Designing a small binder for the sporulation lipoprotein YhcN/YlaJ

A tryptophan, set between lysines on a helix, is the landmark of this site on the Ornithinibacillus sporulation lipoprotein YhcN/YlaJ. Around it lie a glutamine, several acidic side chains and the tail of the target chain. Nothing here rests on binding measurements: every structure and every outcome is a computed prediction.

The target sequence is MRKYQFLLFIVFILTAGCTSSSSEPSEKTNPIHISNVSTKHSYDQSYANQAKSTLAQKKNVTKVFAVNSDKLLMIAIDVPHHERLQLKKYEKKLTKEMKKKFKKTSLKVEVSSDQKILWKLEQLEEEIRNGSISKKELKKKLEDISKLMKEKT

The starting binder, 64 residues long, is LRRFRYYFENGDDYRGFYYYYRRYRFRSYREYERAYRYLRRLGLLDDEDIEFFEYLLRRFRLAQ

Folding the sequences together gives this model.
Amino acid sequence: MRKYQFLLFIVFILTAGCTSSSSEPSEKTNPIHISNVSTKHSYDQSYANQAKSTLAQKKNVTKVFAVNSDKLLMIAIDVPHHERLQLKKYEKKLTKEMKKKFKKTSLKVEVSSDQKILWKLEQLEEEIRNGSISKKELKKKLEDISKLMKEKT
Amino acid sequence: LRRFRYYFENGDDYRGFYYYYRRYRFRSYREYERAYRYLRRLGLLDDEDIEFFEYLLRRFRLAQ
Repeated sequence: MRKYQFLLFIVFILTAGCTSSSSEPSEKTNPIHISNVSTKHSYDQSYANQAKSTLAQKKNVTKVFAVNSDKLLMIAIDVPHHERLQLKKYEKKLTKEMKKKFKKTSLKVEVSSDQKILWKLEQLEEEIRNGSISKKELKKKLEDISKLMKEKT
Repeated sequence: LRRFRYYFENGDDYRGFYYYYRRYRFRSYREYERAYRYLRRLGLLDDEDIEFFEYLLRRFRLAQ
């Protein structure tokens, strides 16, 4: 309930692009047998699942998505109520923890608290689950997400 | 929020504000909506960013 910035609301009415779609694309689950066939064409996600299992236990982690290729493990987290500097320190702490957990693997480990990265990893997880992505496409998309994560001012 | 208003009112670099906004957790749908419409009016958002912000708006509206 914002009360003090209402005057700016009128200026933006003409950009009502927000009304074009009221919901995410449906989480319509395709027939399960199709999903099973498609998963054998992707990288095994056991490392990503281990990372999610560990981070989901954290008191301050409200969401976690993770995807891995053969070379890269990307992890995105959502946390509540934080200043930008506190978030950066926490992200750094979790990055160290995840790098230690996967130290014996050949994976490059990246952890992000960026909401755009969270959004993109959620989408990529869904593509893997639906079987709509090849190993080649997954690897490329994951690398593109890694580049996007490193865009900073 | 005071930091959000500060960026708009003091003419600071809107690119810095955009990257701050990607990390900042707004407390309400109206704060997200206001920020989105303002950045879009200024032409600071490409098509992917528009899709991203519209996703955030839907998420917060449904969480209410």

Each trial makes one or two swaps in the template, meaning the best design so far, and is judged against it.

If Glu33 to Thr goes into the binder, is the predicted complex more or less stable? About equally stable. Position 33, in the binder's third helix, makes no lasting contact with the target as either residue. The pose shifts, with the binder's Arg22 gaining a backbone hydrogen bond to the target's Gln115 and its Arg23 losing a salt bridge to the target's Glu91. The template stays as it is.

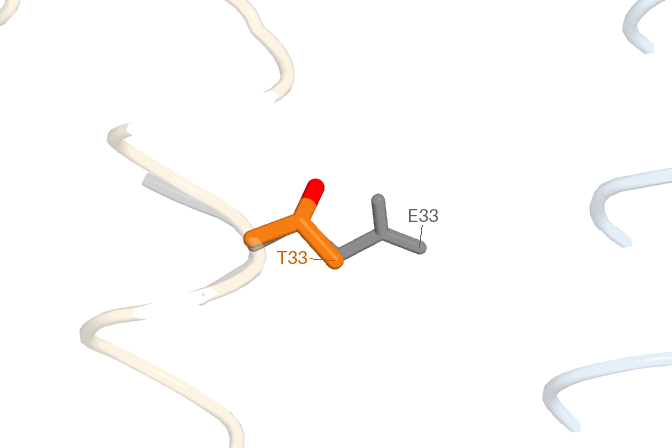
Glu33 to Thr, with no target residue near enough to draw; in the close-ups the old side chain is gray, the new one orange and the target's residues blue. The close-ups each come from a single predicted structure, whose polar contacts are dashed; the text goes by what most predictions agree on, which may be fewer bonds.

Compare the template with a variant carrying Glu31 to Ile and Tyr55 to Phe: which is predicted to bind more tightly? The template. The binder's Glu31, in the third helix, has no stable contact. Its Tyr55, in the fourth, lies against the target's Trp119 and hydrogen bonds to Glu122 beside it. Phenylalanine lacks the hydroxyl for that bond, which may matter, but the variant cannot be placed reliably and either swap could be responsible. Neither is kept.

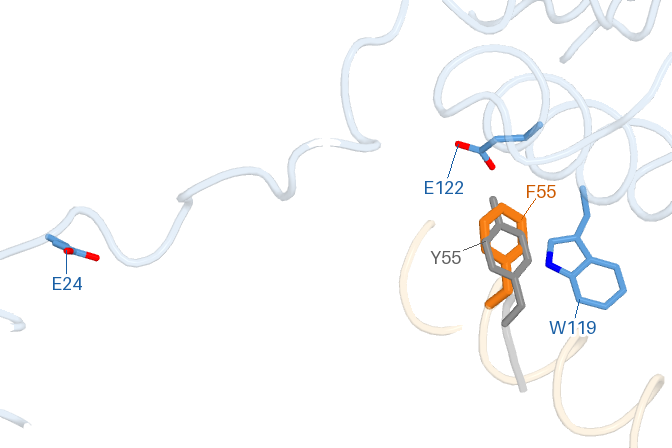
Tyr55 to Phe, with the target's Glu24, Trp119 and Glu122.

Good or bad for predicted binding: Glu48 to His? Bad, by a wide margin. In the binder's fourth helix, Glu48 rests against the target's Lys116 and Trp119 and forms salt bridges with its Lys116 and Lys120. Histidine is shorter and mostly neutral, so it probably cannot hold those lysines. No dependable pose emerges, and Glu48 stays.

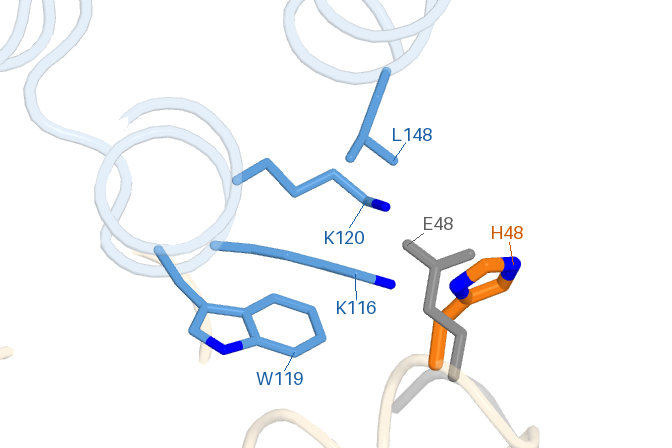
Glu48 to His laid onto the template's pose, with the target's Lys116, Trp119, Lys120 and Leu148.

What is the expected binding outcome of Glu48 to Lys? Probably much weaker binding, again with an uncertain pose. Lysine has the length that histidine lacks, but it would bring a positive charge to the target's Lys116 and Lys120. Both replacements remove the carboxylate, which suggests that negative charge is what this position needs. The swap is dropped.

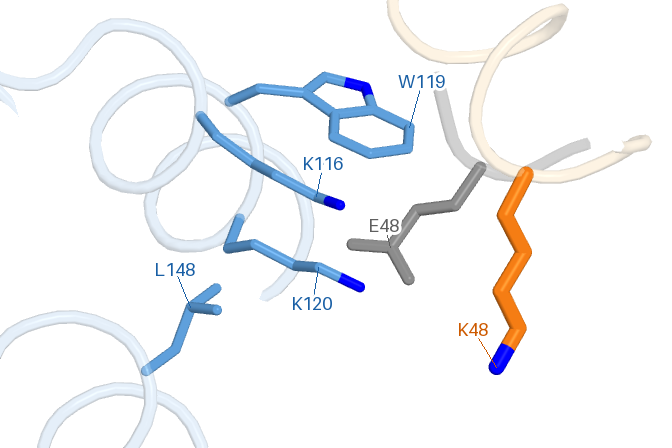
Glu48 to Lys, with the target's Lys116, Trp119, Lys120 and Leu148.

Does Asp49 to Tyr make the binder less effective in the model? Yes, less effective. The binder's Asp49, next along the same helix, also forms a salt bridge with the target's Lys116. A bulky, neutral ring cannot make that pairing, which is the likely cost, though the variant's placement is too uncertain to show it. Asp49 remains.

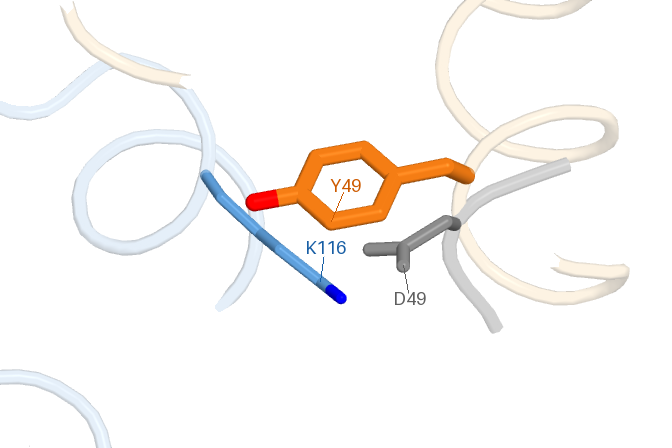
Asp49 to Tyr, with the target's Lys116.

True or false: Arg5 to Asp together with Tyr19 to Leu costs the binder some predicted binding. False; it gains binding. Position 5, in the binder's first helix, holds no contact before or after. In the second helix, Tyr19 lies along the target's tail at Glu151, Lys152 and Thr153, while the smaller leucine meets only Lys152 and Thr153. The binder's Arg15 now forms a salt bridge with the target's Glu151, and its Arg23 leaves the target's Glu91 to nestle against and pair with Asp114. Leucine may make room for this rearrangement, but the credit cannot be divided between the swaps. Both enter the template.

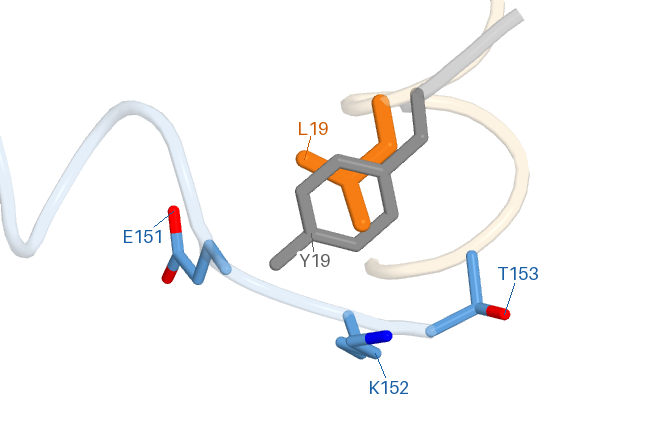
Tyr19 to Leu, with the target's Glu151, Lys152 and Thr153.

If Arg25 to Phe and Phe52 to Leu go in together, is the modelled complex more or less stable? Far less stable, with no trustworthy pose. From a binder loop, Arg25 forms a salt bridge with the target's Asp78, hydrogen bonds to the backbone of its Ser113 and leans on its Leu87 and Gln115. The binder's Phe52, in the fourth helix, fits against the target's Gln115, Lys116 and Trp119. One swap removes a charge and the other a flat ring, and either could explain the loss. Both are discarded.

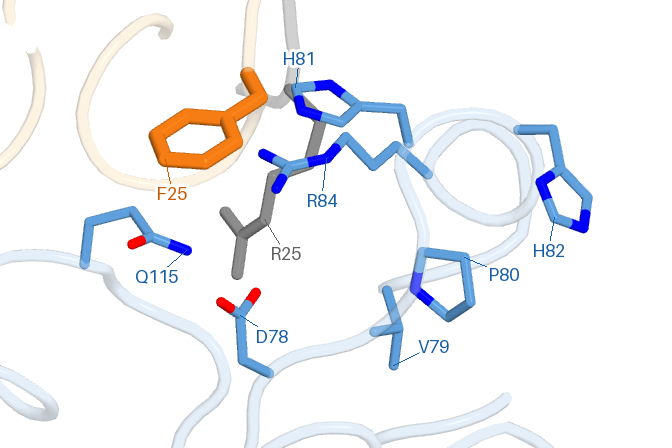
Arg25 to Phe, with target residues including Asp78, Pro80, His81, Arg84 and Gln115.

Compare the Phe52 to Tyr variant with the template: which is expected to bind more tightly? The template, by far. The swap adds only a hydroxyl to the ring that sits against the target's Gln115, Lys116 and Trp119, yet the binder can no longer be placed with confidence. The spot may be too snug for the extra atom, or may bury it without a hydrogen bonding partner. Phe52 stays.

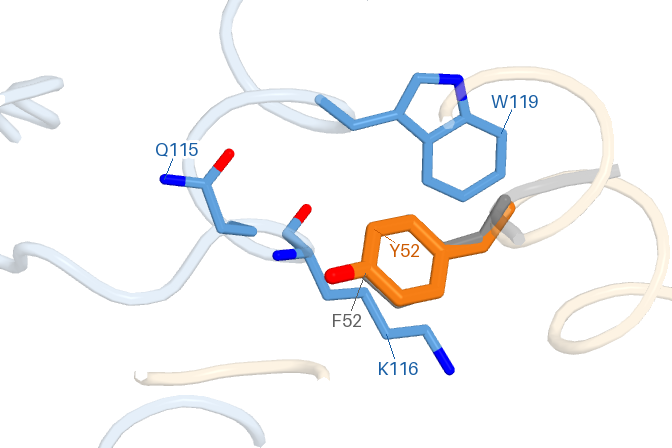
Phe52 to Tyr, with the target's Gln115, Lys116 and Trp119.

Good or bad for predicted binding: Arg25 to Ser with Tyr32 to Met? Bad. The binder's Ser25 makes a backbone hydrogen bond to the target's His81, but loses the arginine's hold on the target's Asp78, Leu87, Ser113 and Gln115. In the third helix, Tyr32 only grazes the target's Gln115, and methionine makes no lasting contact. Elsewhere the binder's Tyr24 and Leu56 let go of Gln115, while its Arg59 gains a hydrogen bond there and its Arg27 meets the target's His81. Losing Arg25 is the likelier cause, although it is never swapped alone. The template is unchanged.

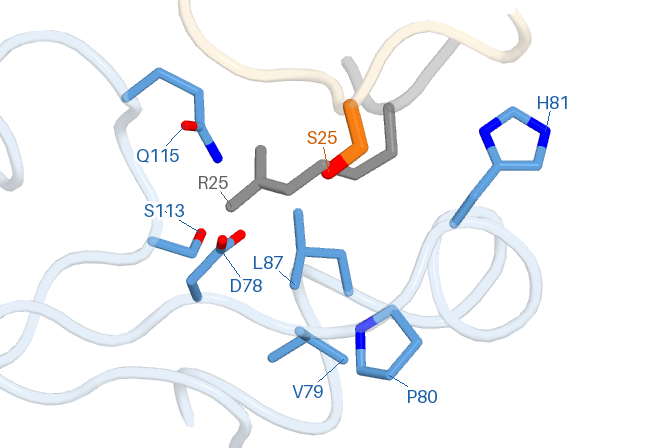
Arg25 to Ser, with target residues including Asp78, His81, Leu87, Ser113 and Gln115.

What is the expected binding outcome of Leu56 to Met? Probably much improved binding. In the binder's fourth helix, both side chains rest on the target's Gln115, so the difference seems to lie in the fit. Unbranched, flexible methionine may let the surrounding residues settle better. The binder's Arg23 gains a hydrogen bond from its backbone to that of Gln115, its Tyr24 meets the target's Leu87, and its Arg15 meets the target's Thr153. In exchange, the binder gives up hydrogen bonds from Tyr18 to the target's Lys116 and from the Tyr24 backbone to Gln115, along with Arg22's packing against the target's Asp114. Met56 joins the template.

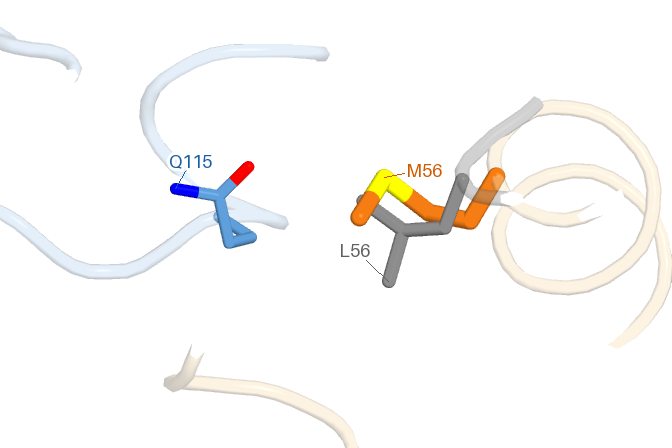
Leu56 to Met, with the target's Gln115.

Does Arg27 to Asp make the binder less effective in the model? Yes, far less effective. Arg27, in a binder loop, touches the target's His81, and aspartate does not. The changes spread: the binder's Arg23 loses its packing and salt bridge with the target's Asp114, and its Arg15 loses a hydrogen bond to the backbone of the target's Lys152. New contacts from the binder's Arg22 to the target's Asp114 and Gln115 apparently do not compensate. The swap is left behind.

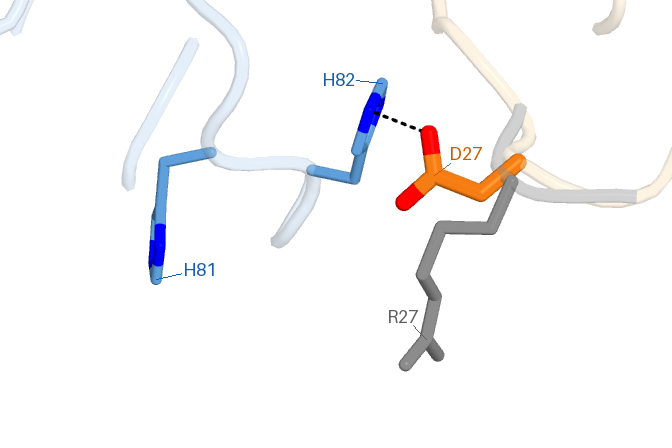
Arg27 to Asp, with the target's His81 and His82.

True or false: Arg27 to Tyr costs the binder some predicted binding. False; binding is about the same. Tyrosine also gives up the contact with the target's His81, so neither that contact nor the positive charge seems essential. The trouble with aspartate is more likely its own, perhaps its negative charge or its effect on the loop's shape. The template keeps Arg27.

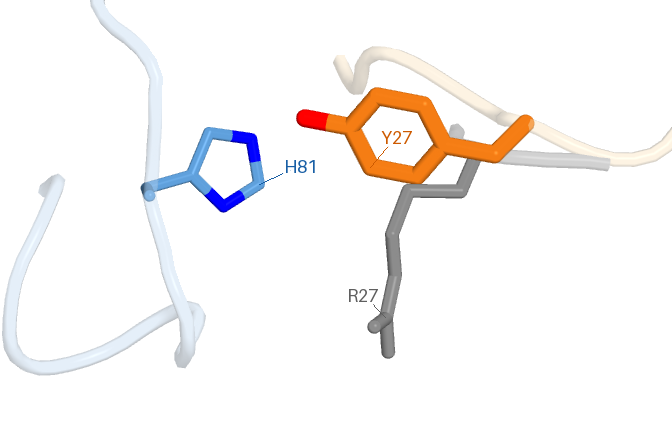
Arg27 to Tyr, with the target's His81.

If Glu51 to Leu and Tyr55 to Arg go into the binder, is the predicted complex more or less stable? Much less stable. Both original residues lie against the target's Trp119, a turn apart on the binder's fourth helix. The swaps remove an aromatic ring and make the binder more positive near a lysine-rich target helix. Either effect could hurt, but with no reliable pose and no single swap to compare, the cause stays open. Neither is carried forward.

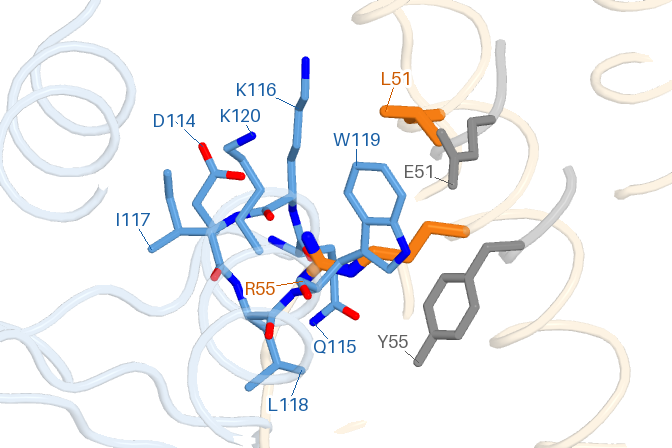
Glu51 to Leu and Tyr55 to Arg laid onto the template's pose, with target residues Asp114 through Lys120.

Compare the Arg59 to Lys variant with the template: which is modelled to bind more tightly? The template, by a large margin. Late in the binder's fourth helix, Arg59 forms a salt bridge with the target's Asp78 and a hydrogen bond with its Gln115, despite the like charge of the target's Lys63 nearby. Lysine keeps that unfavorable neighbor and loses both partners, which suggests that arginine's reach and forked tip matter beyond its charge. The binder's Tyr20 also slips off the target's Arg84, while its Arg22 gains a backbone hydrogen bond to Gln115. Arg59 is retained.

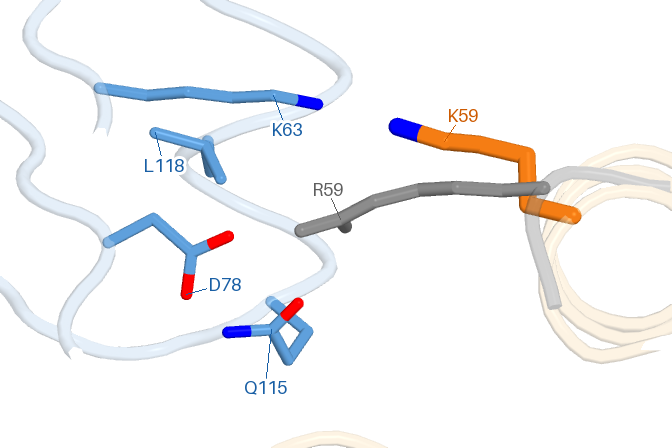
Arg59 to Lys, with the target's Lys63, Asp78, Gln115 and Leu118.

Good or bad for predicted binding: Phe60 to Ile? Good. Neither side chain at this position in the binder's fourth helix stays in touch with the target, so the contacts do not explain the gain. An effect on the binder's own packing is possible. Ile60 enters the template.

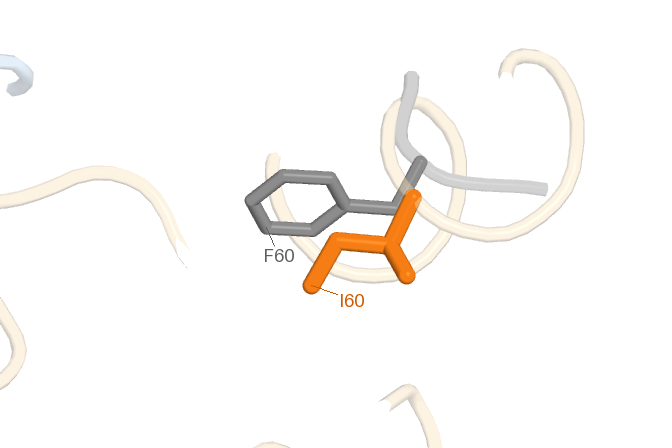
Phe60 to Ile, with no target residue near enough to draw.

What is the expected binding outcome of Gly16 to Ala? Probably unchanged binding. Alanine generally suits a helix better than glycine, but this position in the binder's second helix makes no lasting target contact either way. The pose shifts without a clear benefit, and Gly16 stays.

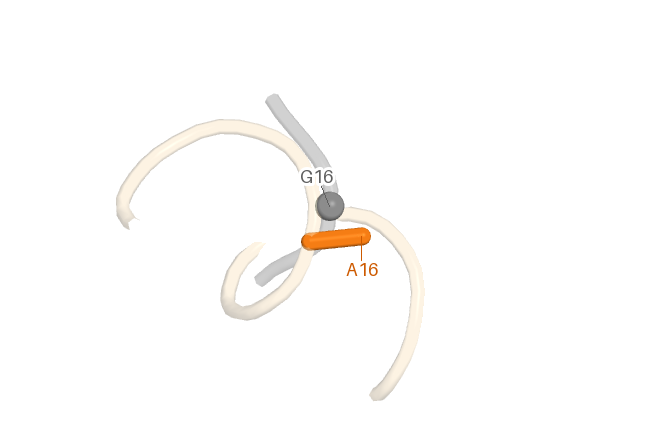
Gly16 to Ala, the old binder laid onto the new pose, with no target residue near enough to draw.

Does Asp12 to Ala make the binder less effective in the model? No; it is about equally effective. Neither residue engages the target from this binder loop, so the charge there seems dispensable. The template keeps Asp12.

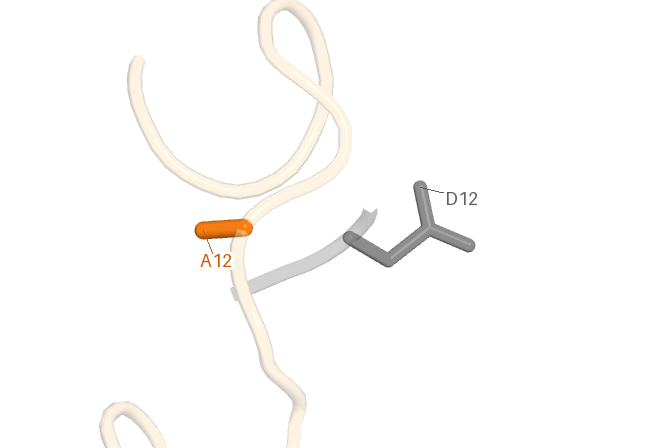
Asp12 to Ala, the old binder laid onto the new pose, with no target residue near enough to draw.

The best design overall carries Arg5 to Asp, Tyr19 to Leu, Leu56 to Met and Phe60 to Ile. It is predicted to bind far better than the starting binder, and its interface is modelled with confidence.

Its sequence is LRRFDYYFENGDDYRGFYLYYRRYRFRSYREYERAYRYLRRLGLLDDEDIEFFEYMLRRIRLAQ

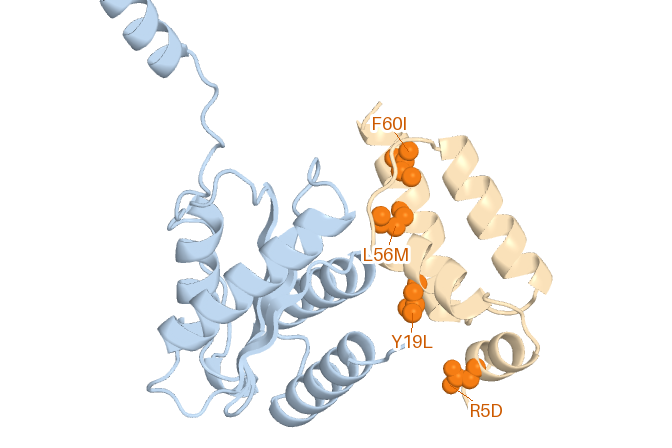
The final complex, with the target pale blue, the binder pale orange and the side chains that differ from the start as orange spheres.

The predictions favor a binder whose fourth helix covers the target's Gln115, Lys116 and Trp119. That means phenylalanine at binder position 52, methionine rather than leucine at 56, and acidic side chains at 48 and 49 to meet the target's Lys116 and, from 48, Lys120. Glu51 and Tyr55 complete the cover of Trp119, though each is swapped only as part of a pair. Toward the target's Asp78, the predictions favor arginine at binder position 59 and, less certainly, at 25.

In the final model, the binder's Arg22 and Arg23 pair with the target's Asp114, its Tyr20 and Tyr24 lie against the target's Arg84, and its Arg15 and Leu19 hold the target's tail. Leu19 is favored in company with Asp5, and Ile60 is favored without touching the target. Binder positions 12, 16 and 33 tolerate the swaps tried, and 27 accepts tyrosine. The changes to avoid, by these predictions, are removing the negative charge at 48 or 49, adding a hydroxyl at 52, putting lysine at 59 and placing aspartate at 27.